Interviewer: The target is a mannose-6-phosphate isomerase-like protein of the cupin superfamily, from Bacillota: MNYYRGISSTDYGPLSFATNVEHETKRNQNFRTALWTGSNLQMTVMCIPVYGEIGIEVHHNTDHILSVKEGQGLVKIGNYVDRLDFQQHLSAGDTIFIPAGVWHNIINSGKSPLRLSSVYAPPAHPRGTVHRTKEEEREGY

The starting minibinder is: DTLEELMERYPSLASMMIRYLEFMLEYFPANPGEDLPHSVEETVSVANRIAERASPEDAERIRALAKRYEEVFQ

Co-folded model of the target and the binder:
């Protein structure tokens, strides 16, 4: 998914679309790539570098599902930005469900890239979003 | 990729290392049955290399955290 001209798109929504999400997630090299955006939900795929993180965030109106496809992570969850009291180790096959309004962060605690797929309901990012790095995040999460 | 490549690709790697060390220092003492993913020596070495290219404020924080990390997990 390398595009130098800014005209390619990897967001296949809202058309009917079938794919292997594990394959899409594992081949993704971007911090975040919107894979399918519809009216009511959105799937993205993510790659977090060794020593990296998603960053503390909350979605006030969006439920969020994170699924680990490869690698190891540590998640923190809480009701306040400065009090993330629930912590758990995540590995491939694990899924975490985060309701609207709940603060969370995930760090890559492993030796290789942490690769995740994410579902947001309703959508949390613009259609066709590509963030090559964490720094390219420009909107509310 | 190499650490040098990561530092070039991720301008915020210093802040990410700070969060990483803070997370590890909170989580692993509370879960002593779980192994660290990297050796103490490797983690401290990586942290110090990142600090060399970081802002003075971030470098100071990283070095303090790396020292604490070494003290806790040695």
């Amino acid at each position: 998914m390398n595009y130098y001209r800014g005209i390619s798109s990897t967001d296949y929504g809202p058309l009917s679309f079938a794919t292997n999400v594990e394959h899409e997630t594992k081949r993704n090299q971007n911090f975040r790539t919107a894979l399918w955006t519809g009216s009511n939900l959105q799937m993205t795929v993510m790659c977090i570098p060794v020593y990296g993180e998603i960053g503390i965030e909350v979605h006030h109106n969006t439920d969020h599902i994170l699924s680990v496809k490869e690698g190891q992570g540590l998640v923190k969850i809480g009701n306040y930005v400065d009090r993330l009291d629930f912590q758990q180790h995540l590995s491939a096959g694990d899924t975490i469900f985060i309701p609207a309004g709940v603060w969370h962060n995930i760090i890559n605690s492993g030796k290789s890239p942490l690769r995740l797929s994410s579902v947001y309901a309703p959508p949390a990012h613009p259609r066709g979003t590509v963030h090559r790095t964490k720094e390219e995040e420009r909107e509310g999460y | 990729d190499t650490l040098e490549e990561l530092m070039e690709r991720y301008p915020s790697l210093a802040s990410m290392m700070i969060r990483y060390l803070e997370f590890m220092l909170e989580y692993f003492p509370a879960n002593p049955g779980e192994d660290l993913p990297h050796s103490v020596e490797e983690t401290v070495s990586v942290a110090n290399r990142i600090a060399e290219r970081a802002s003075p404020e971030d470098a100071e924080r990283i070095r303090a955290l790396a020292k604490r990390y070494e003290e806790v997990f040695q």

Designer: Every structure and every change in binding described here is a computed prediction, not a measurement.

Interviewer: How do you rate leucine 13 to tyrosine with valine 46 to alanine as a modification to the binder?

Designer: Beneficial to predicted binding, so this variant becomes the reference. Leu13, in helix 2, has no steady target contact, whereas Tyr13 lies against the target's Pro49 and Val50 and hydrogen-bonds to the Val50 backbone. In helix 3, Ala46 meets the target's Tyr51, as valine does. The binder's Leu6 also picks up target Pro49, and its Glu42 pairs with target Lys111. Either mutation could be responsible.

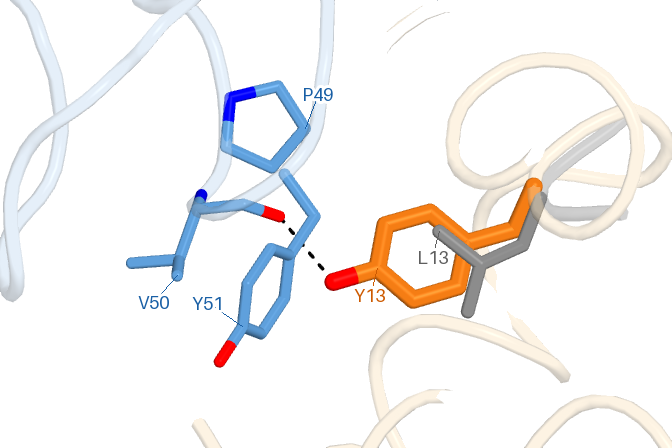
Leucine 13 to tyrosine, with the old side chain gray, the new one orange, and target Pro49, Val50 and Tyr51 blue. Each close-up shows one of several predicted models, with close polar atoms joined by dashes; a bond that most other predictions lack is treated as absent in the text.

Interviewer: In brief, what's the effect of arginine 19 to threonine?

Designer: Strongly positive for predicted binding, and this is the new reference. Arg19, in helix 2, forms a salt bridge with the target's Glu53, while Thr19 stays against it through a hydrogen bond. The binder's Glu26 settles against target Gln87, though its Glu42 loses the bridge to Lys111. A short polar side chain may fit here better than a long, flexible one.

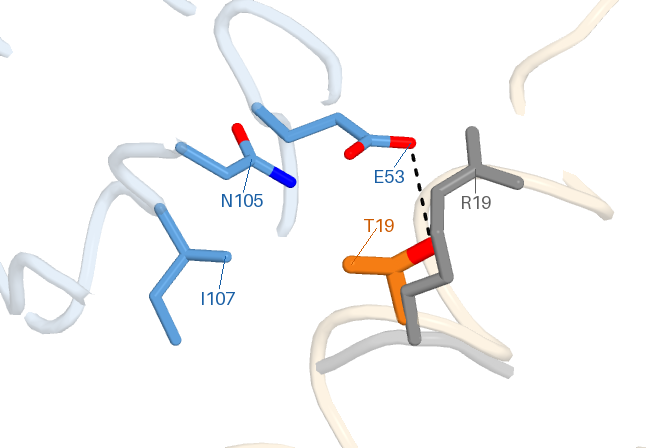
Arginine 19 to threonine, with target Glu53, Asn105 and Ile107.

Interviewer: Up, down or flat: binding after alanine 46 to valine?

Designer: Down, in the prediction, so Ala46 stays. Both side chains touch the target's Tyr51, but with valine the binder's Leu3 loses its contact with that ring. The branched side chain may be too bulky for this spot.

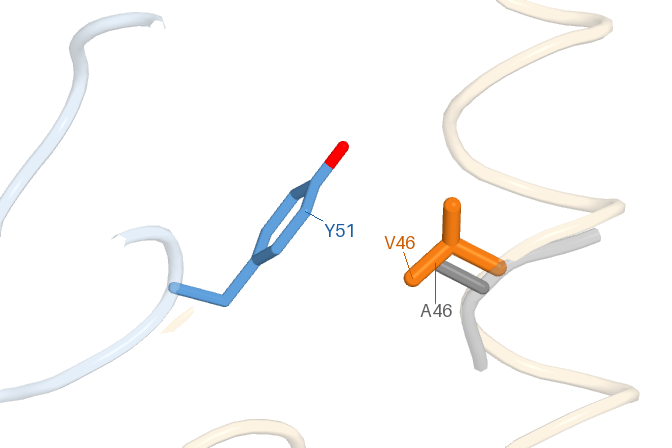
Alanine 46 to valine, beside target Tyr51.

Interviewer: Does serine 12 to tyrosine with proline 37 to aspartate leave binding unchanged?

Designer: No, predicted binding drops sharply, and the reference stands. Both are loop positions: Ser12 hydrogen-bonds to the target's Glu135 through backbone and side chain, and Pro37 rests on the target's Ser109. The variant cannot be placed reliably, so its contacts are unknown. Tyrosine may crowd a site suited to serine, but the aspartate could also matter.

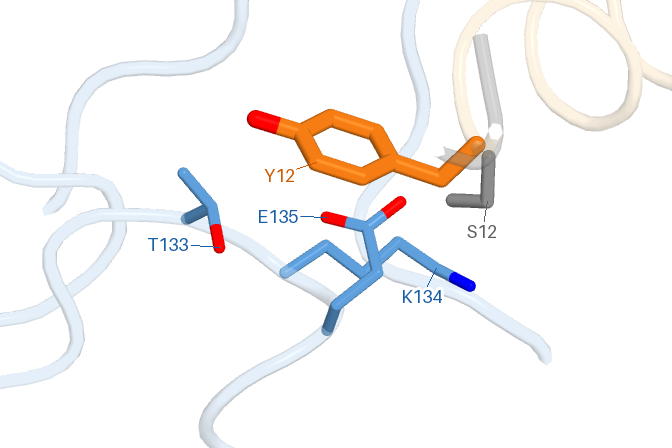
Serine 12 to tyrosine, with the variant laid onto the reference's pose beside target Thr133, Lys134 and Glu135.

Interviewer: Would tyrosine 13 to alanine with threonine 19 to asparagine be a gain or a loss?

Designer: A large predicted loss, so neither is kept. Ala13 gives up the hydrogen bond to the target's Val50 backbone and has no lasting contact in its place. Asn19 touches and hydrogen-bonds to target Glu53, as threonine does. That points toward the missing tyrosine, without clearing the asparagine.

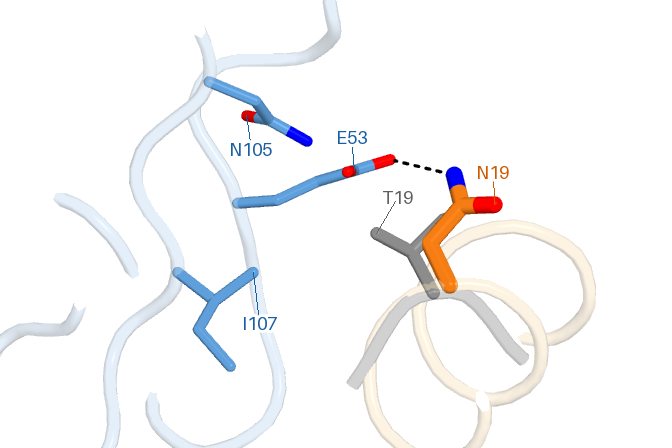
Threonine 19 to asparagine, with target Glu53, Asn105 and Ile107.

Interviewer: Is the variant with glutamate 22 to aspartate and alanine 46 to serine a stronger binder?

Designer: No, it's predicted to be weaker, and it is set aside. Either acid at position 22, in helix 2, only grazes the target's Lys76. Ser46 keeps the contact with target Tyr51 and adds a hydrogen bond, and the binder's Tyr13 reaches that ring too. These contacts don't explain the decline.

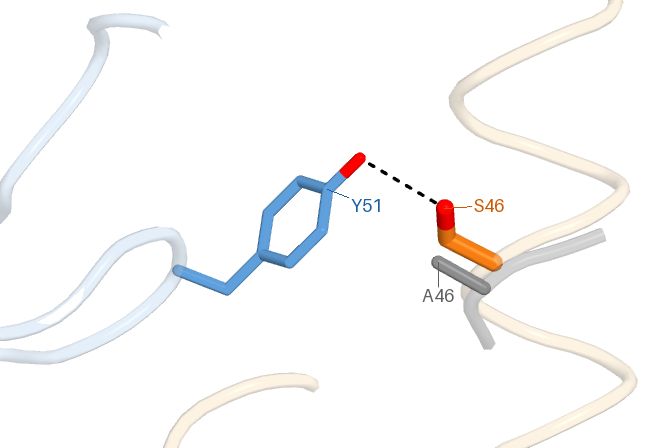
Alanine 46 to serine, beside target Tyr51.

Interviewer: How do you rate phenylalanine 23 to alanine with isoleucine 50 to valine?

Designer: Beneficial, by the prediction, and both enter the reference. Phe23, in helix 2, spreads over the target's Leu74, Lys76, Asn105 and Ile107, while Ala23 keeps only Ile107. However, the binder's Tyr20 and Met24 now reach target Ser109, and Met24 also meets Leu74. Its Leu3 and Glu26 lose their packing against target Tyr51 and Gln87, respectively. Removing the ring may let the helix settle differently. Position 50, in helix 3, has no steady target contact either way, but could contribute indirectly.

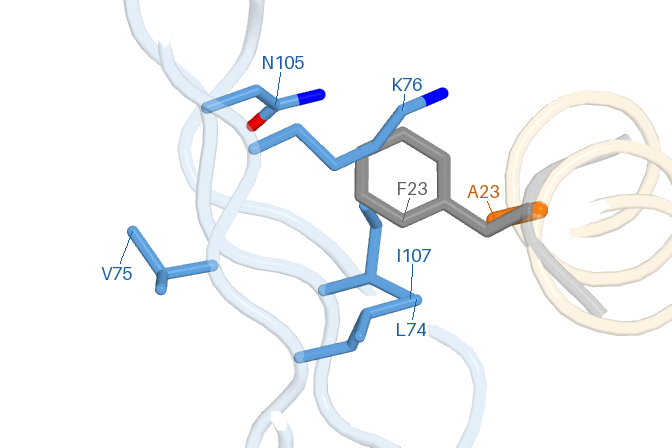
Phenylalanine 23 to alanine, with target Leu74, Lys76, Asn105 and Ile107.

Interviewer: What's the effect of histidine 38 to arginine?

Designer: Neutral, with predicted binding about the same, so His38 stays. From this loop, both residues touch the target's Tyr51 and Lys111 and hydrogen-bond to Tyr51 and the Gly110 backbone, which may be why the swap is tolerated. The binder's Leu3 regains Tyr51, while its Tyr20 and Met24 give up their newly gained contacts.

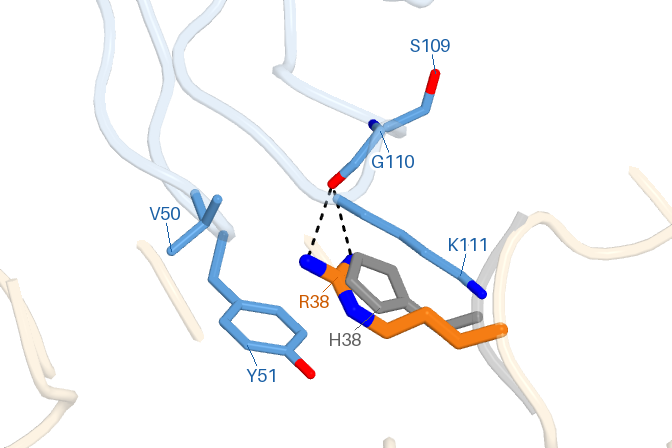
Histidine 38 to arginine, with target Tyr51, Gly110 and Lys111.

Interviewer: Is binding up, down or flat after leucine 6 to valine?

Designer: Down, as modelled, so Leu6 remains. Either residue touches the target's Pro49 from helix 1. The binder's Tyr13 gains contact with target Val50 and Tyr51, but its Tyr20 loses target Asn108 and Ser109, and its Met24 loses Ser109. The shorter side chain may shift how the binder sits.

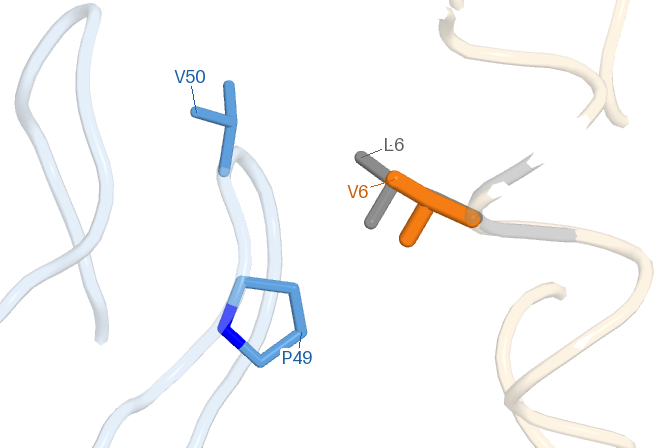
Leucine 6 to valine, beside target Pro49 and Val50.

Interviewer: Does threonine 19 to arginine with arginine 68 to glutamate leave binding unchanged?

Designer: No, computed binding falls a long way, and neither is kept. The binder takes a different pose, with Thr19's hydrogen bond to target Glu53 replaced by a salt bridge from Arg19 to target Glu139. Position 68, in helix 4, has no steady target contact in either form. The result fits the earlier preference for threonine, though the charge reversal may contribute.

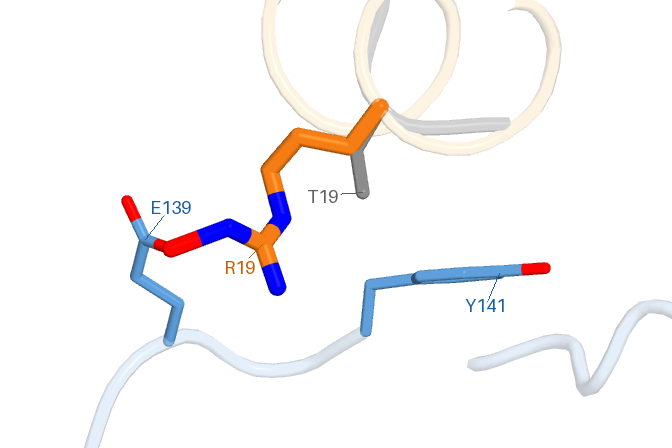
Threonine 19 to arginine, with the old binder laid onto the new pose near target Glu139 and Tyr141.

Interviewer: Would glutamate 34 to aspartate with glutamate 42 to arginine be a gain or a loss?

Designer: A predicted loss, so the reference holds. In the current reference, Glu42 in helix 3 again bridges to the target's Lys111, and Arg42 puts a positive charge beside that lysine instead. In the loop, Asp34 loses glutamate's faint contact with target His89, and the binder's His38 loses its hydrogen bond to target Tyr51. Repulsion is a plausible cause, but it isn't isolated.

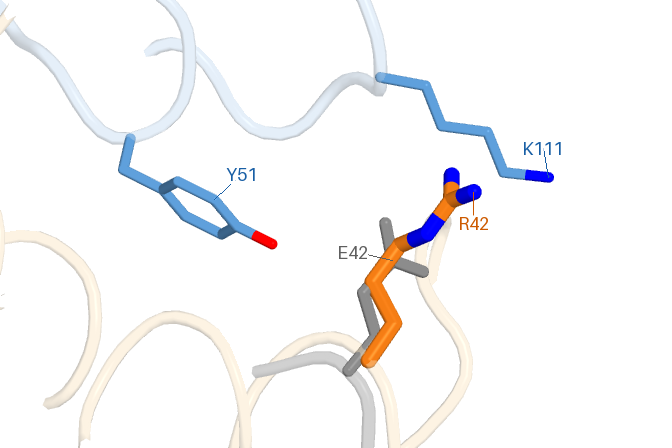
Glutamate 42 to arginine, with target Tyr51 and Lys111.

Interviewer: Does leucine 6 to valine with glutamate 42 to methionine make a stronger binder?

Designer: No, it's predicted to be far weaker, and it is dropped. Val6 still touches the target's Pro49, but Met42 forfeits the salt bridge to target Lys111 and merely brushes Tyr51. The binder's His38 loses its hydrogen bond to that tyrosine, and its Tyr20 leaves target Ser109. Val6 alone does less harm, which suggests that the acid at position 42 matters.

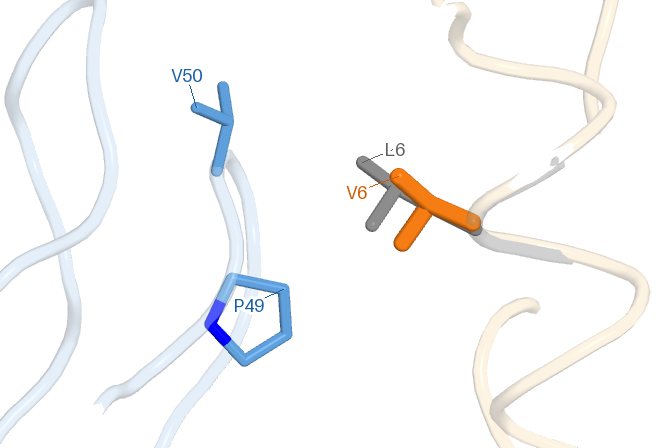
Leucine 6 to valine in the paired variant, beside target Pro49 and Val50.

Interviewer: How would you rate leucine 3 to valine with proline 11 to asparagine?

Designer: Harmful to expected binding, so neither carries forward. In helix 1, Val3 loses leucine's light touch on the target's Tyr51. In the loop, Asn11 keeps proline's contact with target Glu135 and adds a backbone hydrogen bond, while the binder's Tyr13 gains packing against target Val50. The contacts offer no clear explanation, though proline may usefully stiffen the loop.

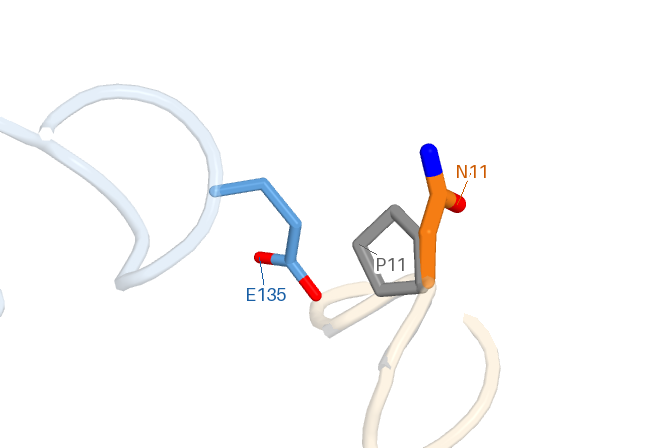
Proline 11 to asparagine, beside target Glu135.

Interviewer: Briefly, what's the effect of alanine 23 to phenylalanine with alanine 46 to valine?

Designer: Negative for predicted binding, so both alanines stay. Phe23 recovers the target's Leu74, Lys76 and Asn105, and Val46 still meets target Tyr51. The binder's Glu26 and Tyr27 gain contact with target Gln87 and Gln88, respectively, but its Leu6 and Tyr13 come off target Pro49, and its Tyr20 off Ser109. Val46 is already unfavorable alone, so phenylalanine's share is uncertain.

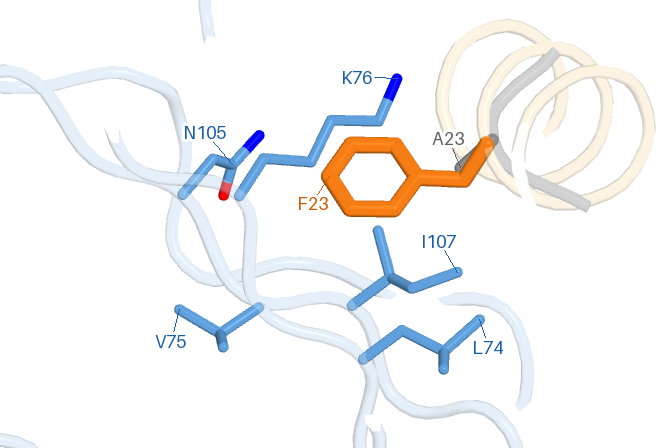
Alanine 23 to phenylalanine, with target Leu74, Lys76, Asn105 and Ile107.

Interviewer: Up, down or flat for methionine 7 to leucine with alanine 46 to valine?

Designer: Down, as computed, and the reference is unchanged. Neither residue at position 7, in helix 1, has a steady target contact. Val46 keeps the target's Tyr51, but the binder's Leu6 loses target Pro49, and its Tyr20 loses target Asn108 and Ser109. Again, valine may disturb the surrounding fit.

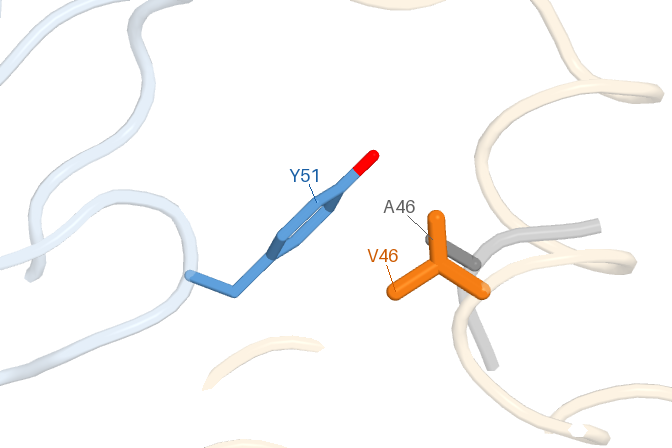
Alanine 46 to valine in the paired variant, beside target Tyr51.

Interviewer: Does phenylalanine 28 to tyrosine with proline 37 to alanine leave binding unchanged?

Designer: No, predicted binding goes up, and this becomes the reference. Phe28, in helix 2, skims the target's His89, and Tyr28 skims Ser109 as well. In the loop, Ala37 rests on target Gly110, whereas proline rests on Ser109. The binder's Tyr20 loses target Asn108 and Ser109, and its Met24 loses target Leu74. A more pliable loop may help, but the contacts don't clearly explain the gain or assign it to either mutation.

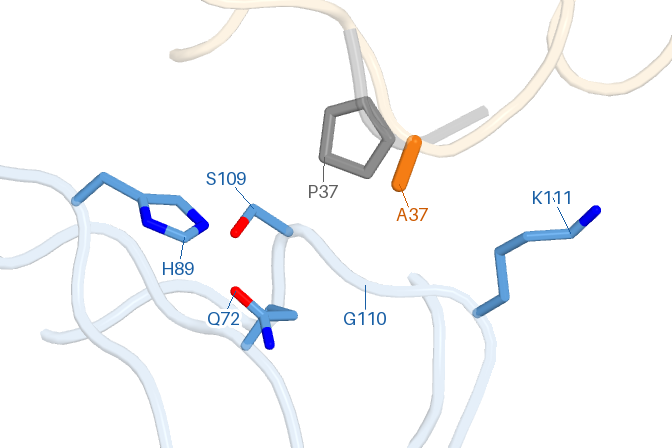
Proline 37 to alanine, with target His89, Ser109, Gly110 and Lys111.

Interviewer: Would tyrosine 20 to glycine with histidine 38 to asparagine be a gain or a loss?

Designer: A large predicted loss, and neither is kept. Tyr20, in helix 2, lies against the target's Tyr51 and Ile107, while glycine scarcely reaches Ile107. Asn38 still hydrogen-bonds to target Tyr51 and touches Lys111, but loses the packing against Tyr51 and the bond to Gly110. The binder's Ser12, Thr19 and Ala37 also lose interactions. Glycine may leave a gap and loosen the helix, though both mutations could contribute.

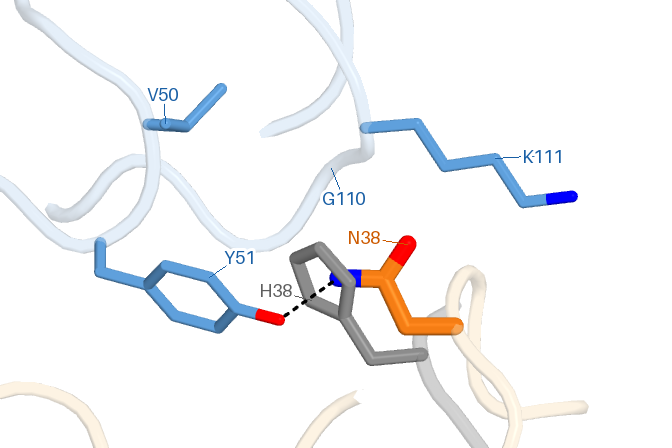
Histidine 38 to asparagine, with target Tyr51, Gly110 and Lys111.

Interviewer: Which design comes out best overall?

Designer: The current reference, carrying Tyr13, Thr19, Ala23, Tyr28, Ala37, Ala46 and Val50. It is predicted to bind far better than the start, with a confidently modelled interface: DTLEELMERYPSYASMMITYLEAMLEYYPANPGEDLAHSVEETVSAANRVAERASPEDAERIRALAKRYEEVFQ

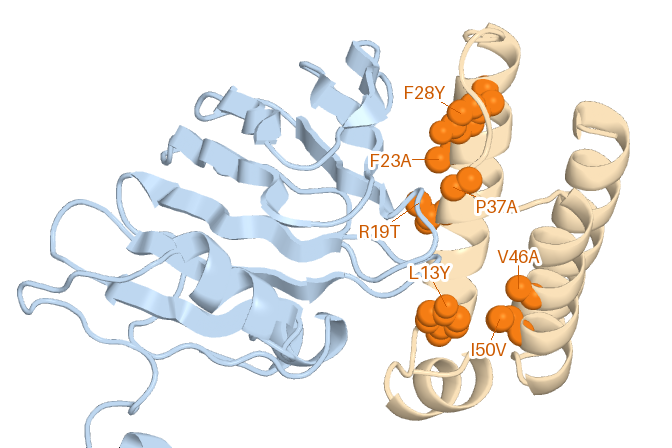
The final complex, with the target pale blue, the binder pale orange and side chains that differ from the start as orange spheres.

Interviewer: What does this target want from a binder?

Designer: The predictions favor enclosing the target's loop from Pro49 to Glu53. The binder does this with leucine at 6, tyrosines at 13 and 20, a short polar threonine at 19, a small alanine at 46, and histidine or arginine at 38 to bond with target Tyr51 and Gly110. They also favor an acid at 42, facing target Lys111. Alanines at 23 and 37 and a serine at 12, beside target Glu135, look suitable, though these, like the tyrosines, are judged only from paired mutations. The binder's Met16, Met17, Glu26 and Tyr27 also line the interface, but are never varied.

The predictions argue against valine at 6 or 46 and arginine at 19 and, less directly, against bulk at 12, removing the rings at 13 and 20, or losing the negative charge at 42.